Changing a minibinder against a Fulvivirga CHAP domain-containing protein

The target, a CHAP domain-containing protein from Fulvivirga: MKKTLNIIFACLFLTVLACSEETIEVKNPVQDQETVISEESSNPGKKSPSNAMLPGECRYAYPDNCTLYVSCRLAAGGFPQWGFDASTYSAKLSMINTPSGHIPRYGDVAIFNTGTQWGHMAFVEWRDPNTGQIHISETNWNGQDFNWRTTTTTFPGLMGYHRP

The starting minibinder, 71 residues long: MDKEVYEEVLKYFREKAKEKYPDASEETYKRAEAGFKEIADFWAERATPERFVKVLKNMVENGLPDFFFLQ

Predicted complex (target, then binder):
Amino acid sequence: MKKTLNIIFACLFLTVLACSEETIEVKNPVQDQETVISEESSNPGKKSPSNAMLPGECRYAYPDNCTLYVSCRLAAGGFPQWGFDASTYSAKLSMINTPSGHIPRYGDVAIFNTGTQWGHMAFVEWRDPNTGQIHISETNWNGQDFNWRTTTTTFPGLMGYHRP
Amino acid sequence: MDKEVYEEVLKYFREKAKEKYPDASEETYKRAEAGFKEIADFWAERATPERFVKVLKNMVENGLPDFFFLQ
């Protein structure tokens, strides 16, 4: 069962059926659409009370785009937004400012290597101090519209966090 | 944050957690509430009382208890 960490990224696409279209990274301008939304969110630090979506709404607004989901969650919390297209893995890596071995907190953005040119990001909801498990929420993971799951500071695919 | 406002949100969390996970152990409920308070404290420091209540109840309604009760 220990699907071998050495093929974890392949196993991460165990639902390859859902990701087969994604493996091409399609260079589809759609990935670049996140640029438009990211540019809109380049107004970081906006107070969340008056114009922000509620956190629970984000999963329904962006079930098919992990980057937009996380951006929505940051906006809902009044966190600063990035003002560039973060759809590619290299762009996500450039956002890391907190190493994966550190203890994350609510509002951190977990950034993952998925073995694709897109990578993945998720919103950190809570780190259980008793177990050390990091609870994240995400969209567009393994063909799922919305998912919450756990990771750990030692998970090989967890590259680090963007702490807003 | 006014203690009454904060407790309203805690009460709502407890009610919804009990509705969804009625057979969880008392230890599980205590851990869940402690985790919920970490998130609630974040919002209490940053939001108006009105938004605090609205946001936290919305999160509870949209699956937040599952984080604390799914092992």

The site takes in the target's helical residues P55, G56, A76 and G77, loop residues F79 and Y106, and a strand surface formed by E125, W126 and W148. The binder meets it with helices 2, 3 and 4. All structures here are models, and every effect on binding is a prediction drawn from them. Each step starts from the parent, the best design so far, and is compared with it.

Step 1. M59Y with L70Q is predicted to boost binding. In helix 3, M59 packs against target P55 and Y106. The tyrosine keeps the Y106 contact and adds a hydrogen bond to target E125, which methionine cannot offer. Loop position 70 makes no lasting contact either way, so the tyrosine is the likelier contributor, though it is not tested alone. Both changes carry forward.

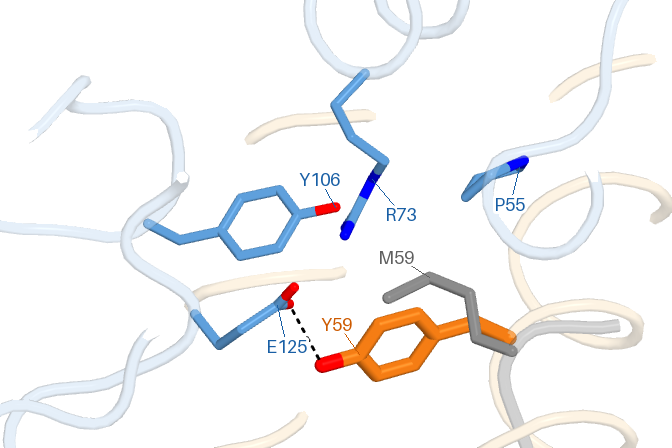
M59Y beside target P55, R73, Y106 and E125, with the old side chain gray, the new one orange and target residues blue. Here and below, any dashes link polar atoms that lie close in one sampled model; the discussion ignores those that don't recur across predictions.

Step 2. Y59F with F68P is expected to give a much weaker binder. Phenylalanine lacks the hydroxyl that bonds to target E125. Proline removes the ring resting on target W126 and may distort helix 4. The variant has no reliable docked position, so either could be responsible. The parent stays.

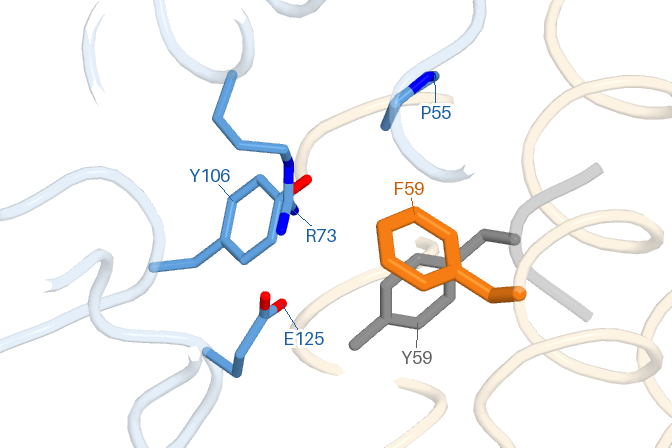
Y59F with target P55, R73, Y106 and E125.

Step 3. E38I with I39M underperforms badly in silico and is set aside. In the parent's helix 2, E38 only grazes target W126, while I39 packs against target Y106. The pair removes a charge and swaps a branched side chain for a flexible one, but the model cannot place the variant with confidence, leaving the cause open.

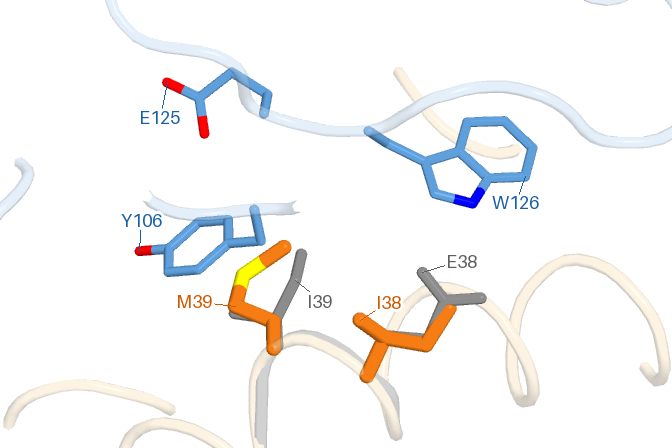
E38I and I39M, overlaid on the parent's pose, near target Y106, E125 and W126.

Step 4. R46L with F67K is far less likely to bind, by the model, and is dropped. R46, in helix 2, brushes target G77 and F79. F67, in helix 4, lies against target E125, W126, H135 and W148. A charged lysine plausibly suits that largely aromatic patch poorly, though no dependable complex emerges to show it.

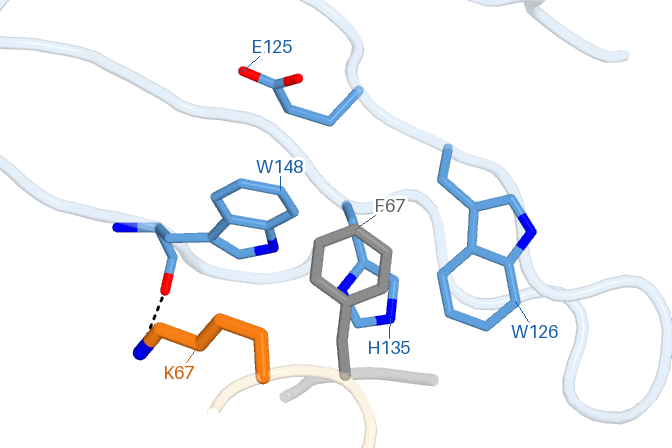
F67K with target E125, W126, H135 and W148.

Step 5. R51L with F68Y is predicted to bind much worse. From helix 3, R51 hydrogen-bonds to the target backbone at A52, M53 and A76, which a leucine side chain cannot do. Tyrosine adds a hydroxyl to the ring that meets target W126. The variant's placement is uncertain and the two effects cannot be separated. Neither change is kept.

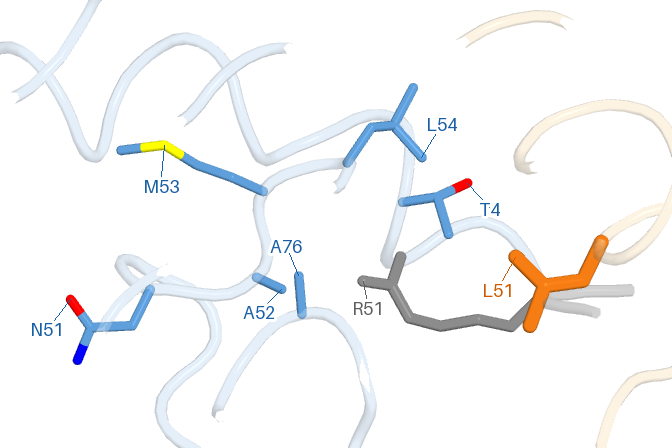
R51L near target A52, M53, L54 and A76.

Step 6. F42I with F68M is predicted to diminish binding, so the parent holds. In helix 2, I42 keeps the phenylalanine's contacts with target F79 and Y106 and also reaches R105, while M68 still meets target W126. Binder R46 now sits near target R105, bringing two positive charges together. That repulsion may contribute, as may poorer packing without the two rings.

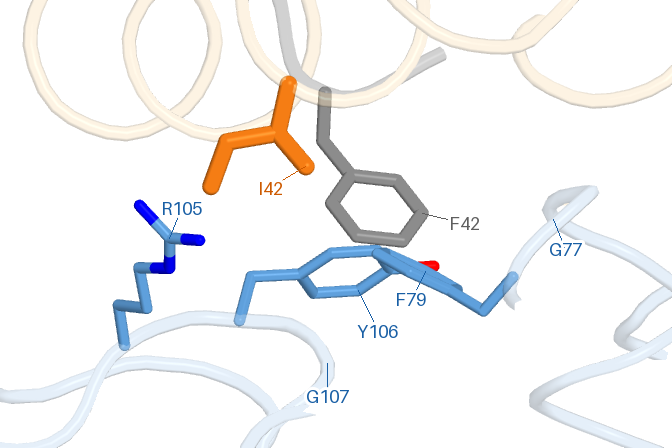
F42I among target G77, F79, R105, Y106 and G107.

Step 7. E38I alone is expected to make a far weaker binder and is discarded. Isoleucine actually packs against target W126, where glutamate makes only glancing contact, so the contacts do not explain the result. This change could by itself account for step 3, which leaves I39M unjudged.

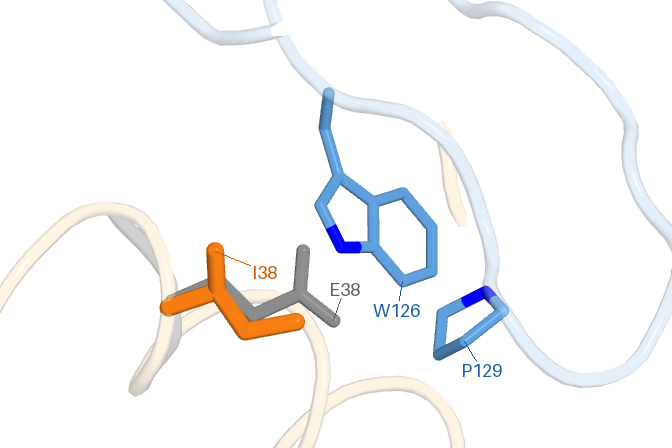
E38I near target W126 and P129, with the parent overlaid on the new pose.

Step 8. R51F underperforms the parent in silico and goes no further. The arginine's hydrogen bonds to the backbone of target A52, M53 and A76 give way to ring packing against target P49 and L54. These nonpolar contacts apparently do not make up for what is lost in this design.

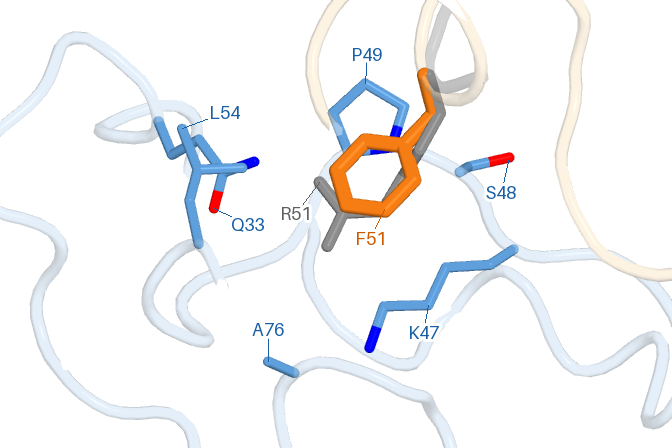
R51F near target P49, L54 and A76, with the parent overlaid on the new pose.

Step 9. W43E is predicted to bind far better. In helix 2, the tryptophan covers target P55, A76 and G77 and hydrogen-bonds to Y106. Glutamate packs against G77 and Y106 and also bonds to that tyrosine, whose hydroxyl is a natural partner for a carboxylate. Binder R46 gains contact with target G78, and binder N58 with target P55, suggesting that the smaller side chain lets both helices settle closer. This becomes the parent.

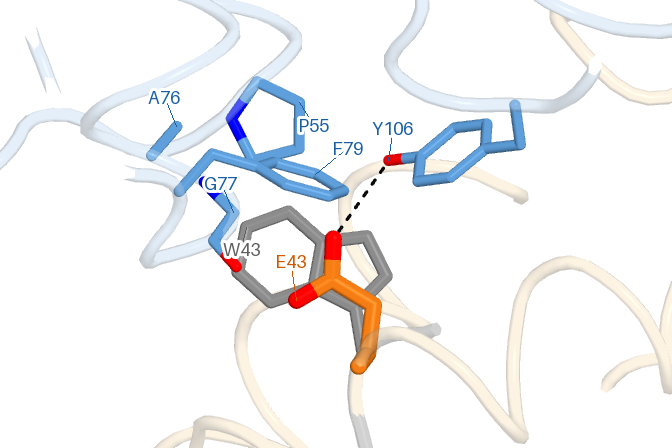
W43E with target P55, A76, G77, F79 and Y106.

Step 10. R31N with I39F is predicted to diminish binding sharply. Both lie in helix 2. R31 just reaches target N130, whereas asparagine bonds to target D128 and N130 and packs against W126. F39 meets target Y106 as isoleucine does, but binder E43 loses its bond and packing there, and binder R46 leaves target G78. The larger ring may crowd E43 away, though the pair does not isolate that effect. The parent is retained.

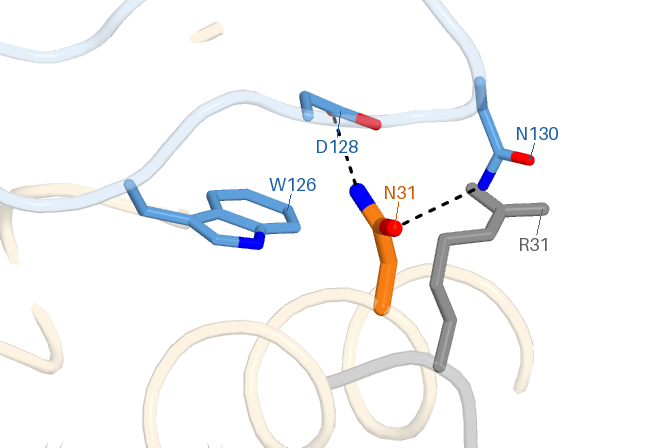
R31N with target W126, D128 and N130.

Step 11. R46H with Y59S gives what is expected to be a much weaker binder, and is not kept. Histidine holds on to target F79 but loses G78. Serine gives up the packing on target Y106 and the bond to E125, and scarcely reaches P55. Binder K54 also loses target L54. The space left at 59 is a plausible cause, though the histidine may share in it.

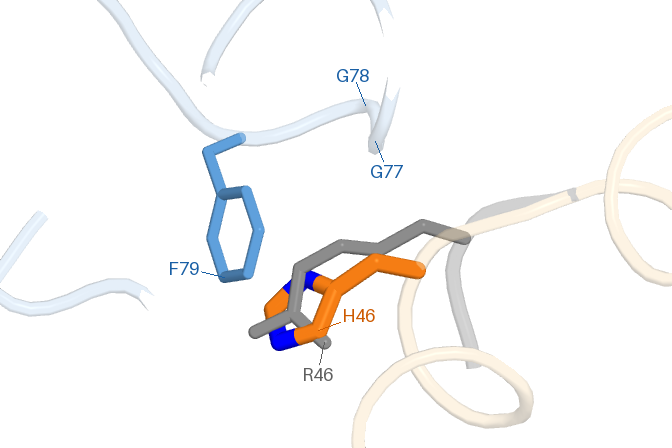
R46H beside target G77, G78 and F79.

Step 12. A47L outperforms the parent in silico. This position lies in the loop between helices 2 and 3, where alanine makes no consistent contact. Leucine extends to target G77. Glycine leaves its backbone open to close approach, and covering it with a nonpolar side chain probably explains the gain. L47 carries forward.

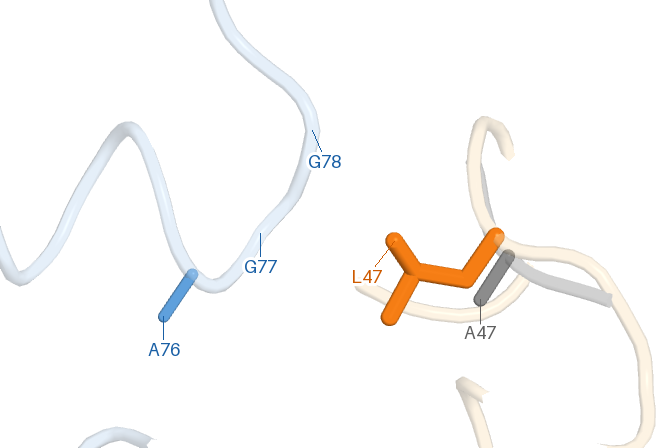
A47L beside target A76, G77 and G78.

Step 13. Y59M with F67P leaves predicted binding about the same, and the parent stays. Methionine packs against target P55 and Y106 without the bond to E125. Proline keeps target W126 and H135 and exchanges E125 for W148. Binder R31 loses its salt bridge to target D128 and its contact with N130, and binder L64 loses target P55. In this combination, then, neither the hydroxyl at 59 nor the ring at 67 appears essential.

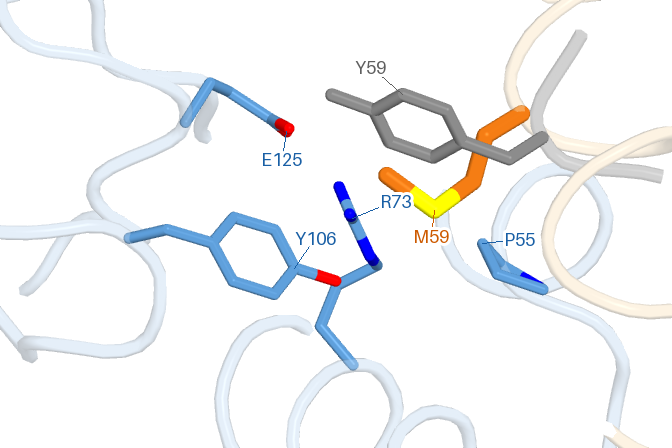
Y59M with target P55, R73, Y106 and E125.

Step 14. N58Y with F67V makes binding much less likely, by the model, and is dropped. N58, in helix 3, fits against target L54 and P55 and bonds to the backbone of G56, a close fit that tyrosine may be too large for. Valine shortens the reach toward target W126 and H135, although proline is tolerated there in step 13. With no trustworthy pose, the cause remains unresolved.

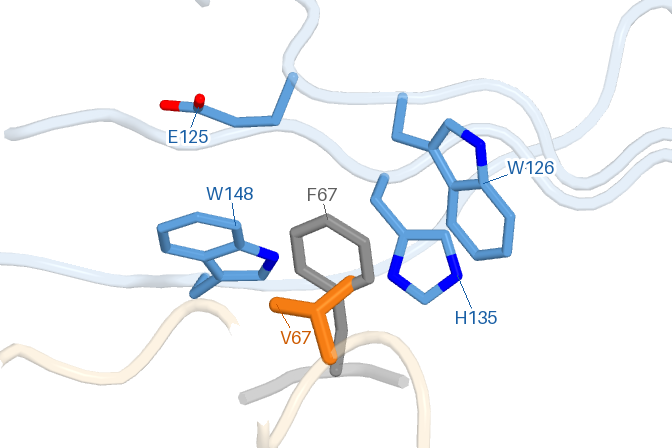
F67V with target E125, W126, H135 and W148.

Step 15. F42Y with R51E underperforms by a wide margin in silico, and the parent stands. Y42 keeps target F79 and Y106 but loses G107. E51 touches target P49 and makes none of the arginine's backbone bonds, as a carboxylate cannot donate to carbonyl oxygens. Binder Y59 gains a bond to target R73, but binder R46, L47 and N58 lose target F79, G77 and P55, respectively. The interface seems to shift, and either change could drive it.

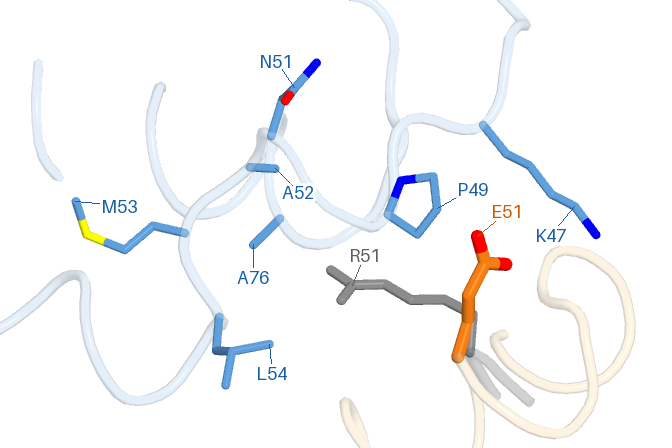
R51E near target P49, A52, M53, L54 and A76.

Step 16. R46L alone is predicted to bind about as well as the parent, which is kept. Leucine trades the arginine's bond to the backbone of target G77 for packing on G78, and retains F79. Binder R51 loses its bond to target A76, and binder Y59 its packing on target Y106. This tolerance points toward F67K as the trouble in step 4, although the parent has changed since.

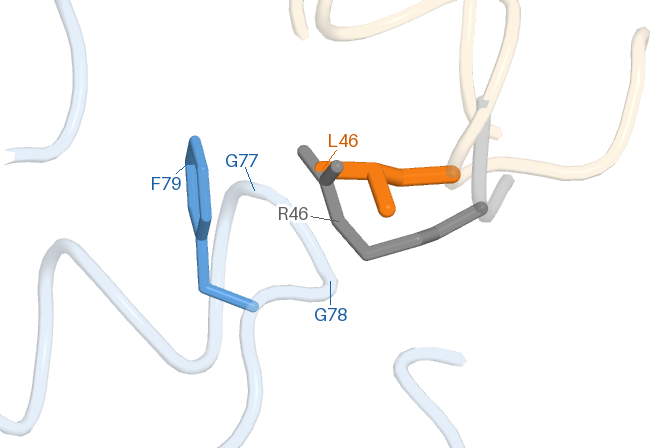
R46L beside target G77, G78 and F79.

Step 17. F67W is expected to be a weaker binder and is left behind. Tryptophan keeps target E125, W126 and H135 and adds W148. Elsewhere, binder Y59 comes off target P55 and Y106, and binder R31 off target N130. The larger ring may gain its local contact by displacing the rest of the interface.

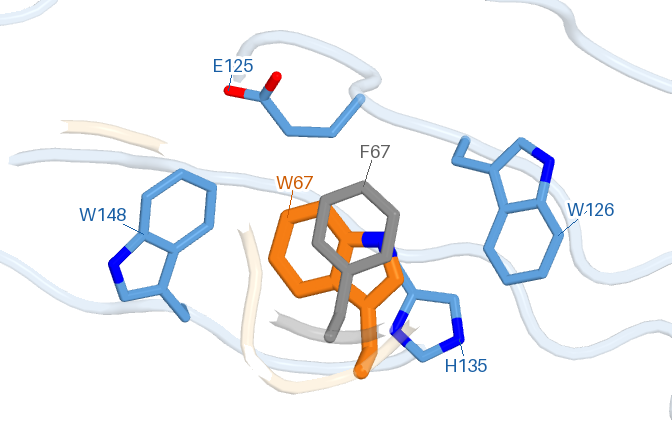
F67W with target E125, W126, H135 and W148.

Step 18. R51Y makes little difference to predicted binding, so R51 stays. Tyrosine gives up the bonds to the backbone of target A52, M53 and A76 and lies along target S48, P49 and S50 instead. Those bonds are evidently replaceable here. Phenylalanine fares worse in step 8, but on an earlier parent, so the difference cannot be assigned to the hydroxyl.

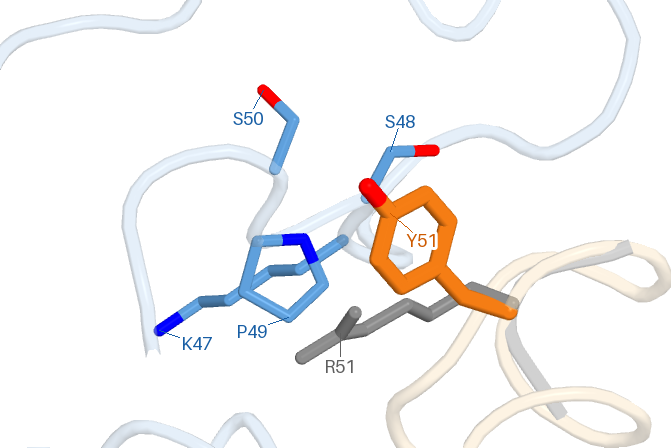
R51Y near target K47, S48, P49 and S50, with the parent overlaid on the new pose.

Step 19. F42N performs on a par with the parent in silico and is not adopted. Asparagine loses the ring's contacts with target F79 and G107, but still packs against Y106 and adds a hydrogen bond to its backbone. A well-placed polar contact seems able to stand in for aromatic packing at this position.

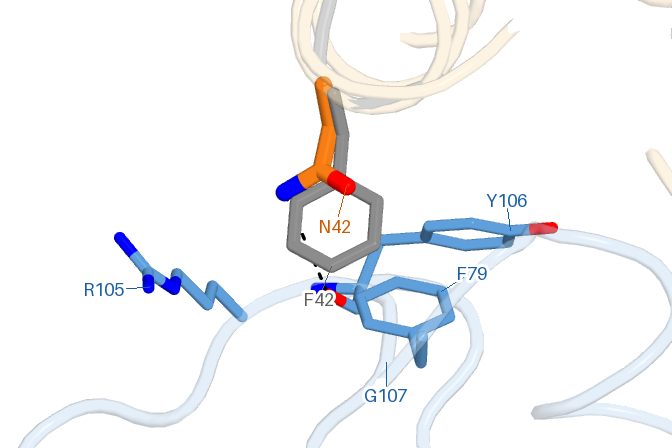
F42N with target F79, R105, Y106 and G107.

The best design is the one from step 12, carrying W43E, A47L, M59Y and L70Q. It is predicted to bind far better than the starting design, with a confidently modeled interface.

Its sequence: MDKEVYEEVLKYFREKAKEKYPDASEETYKRAEAGFKEIADFEAERLTPERFVKVLKNYVENGLPDFFFQQ

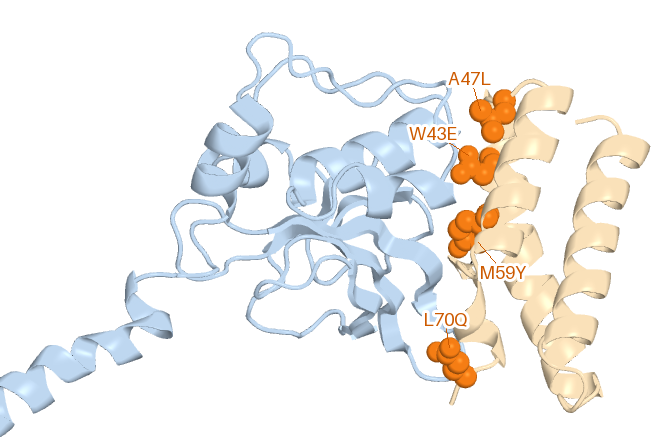
The final complex, with the target pale blue, the binder pale orange and side chains that differ from the start as orange spheres.

The predictions favor a binder that surrounds target Y106 and covers the neighboring P55 and G77. Binder I39, F42, E43 and Y59 all meet that tyrosine. The clearest preferences are glutamate over tryptophan at 43, keeping the hydrogen bond with less bulk, and leucine over alanine at 47, reaching target G77. Position 59 appears to want a long side chain that packs on target P55 and Y106, with tyrosine also bonding to E125.

On one flank, binder N58 and R51 bond to the target backbone. On the other, binder F67 and F68 cover the surface around target W126, and binder R31 pairs with target D128. There is modeled latitude for asparagine at 42, leucine at 46 and tyrosine at 51, and for methionine at 59 together with proline at 67.

The predictions argue against isoleucine at 38, phenylalanine at 51 and tryptophan at 67, and less directly against lysine at 67. Replacements at 31, 39, 58 and 68 appear only in pairs that underperform, so keeping those residues is the cautious choice. An added local contact is a poor guide on its own, since several variants gain one while losing contacts elsewhere, and are predicted to bind worse.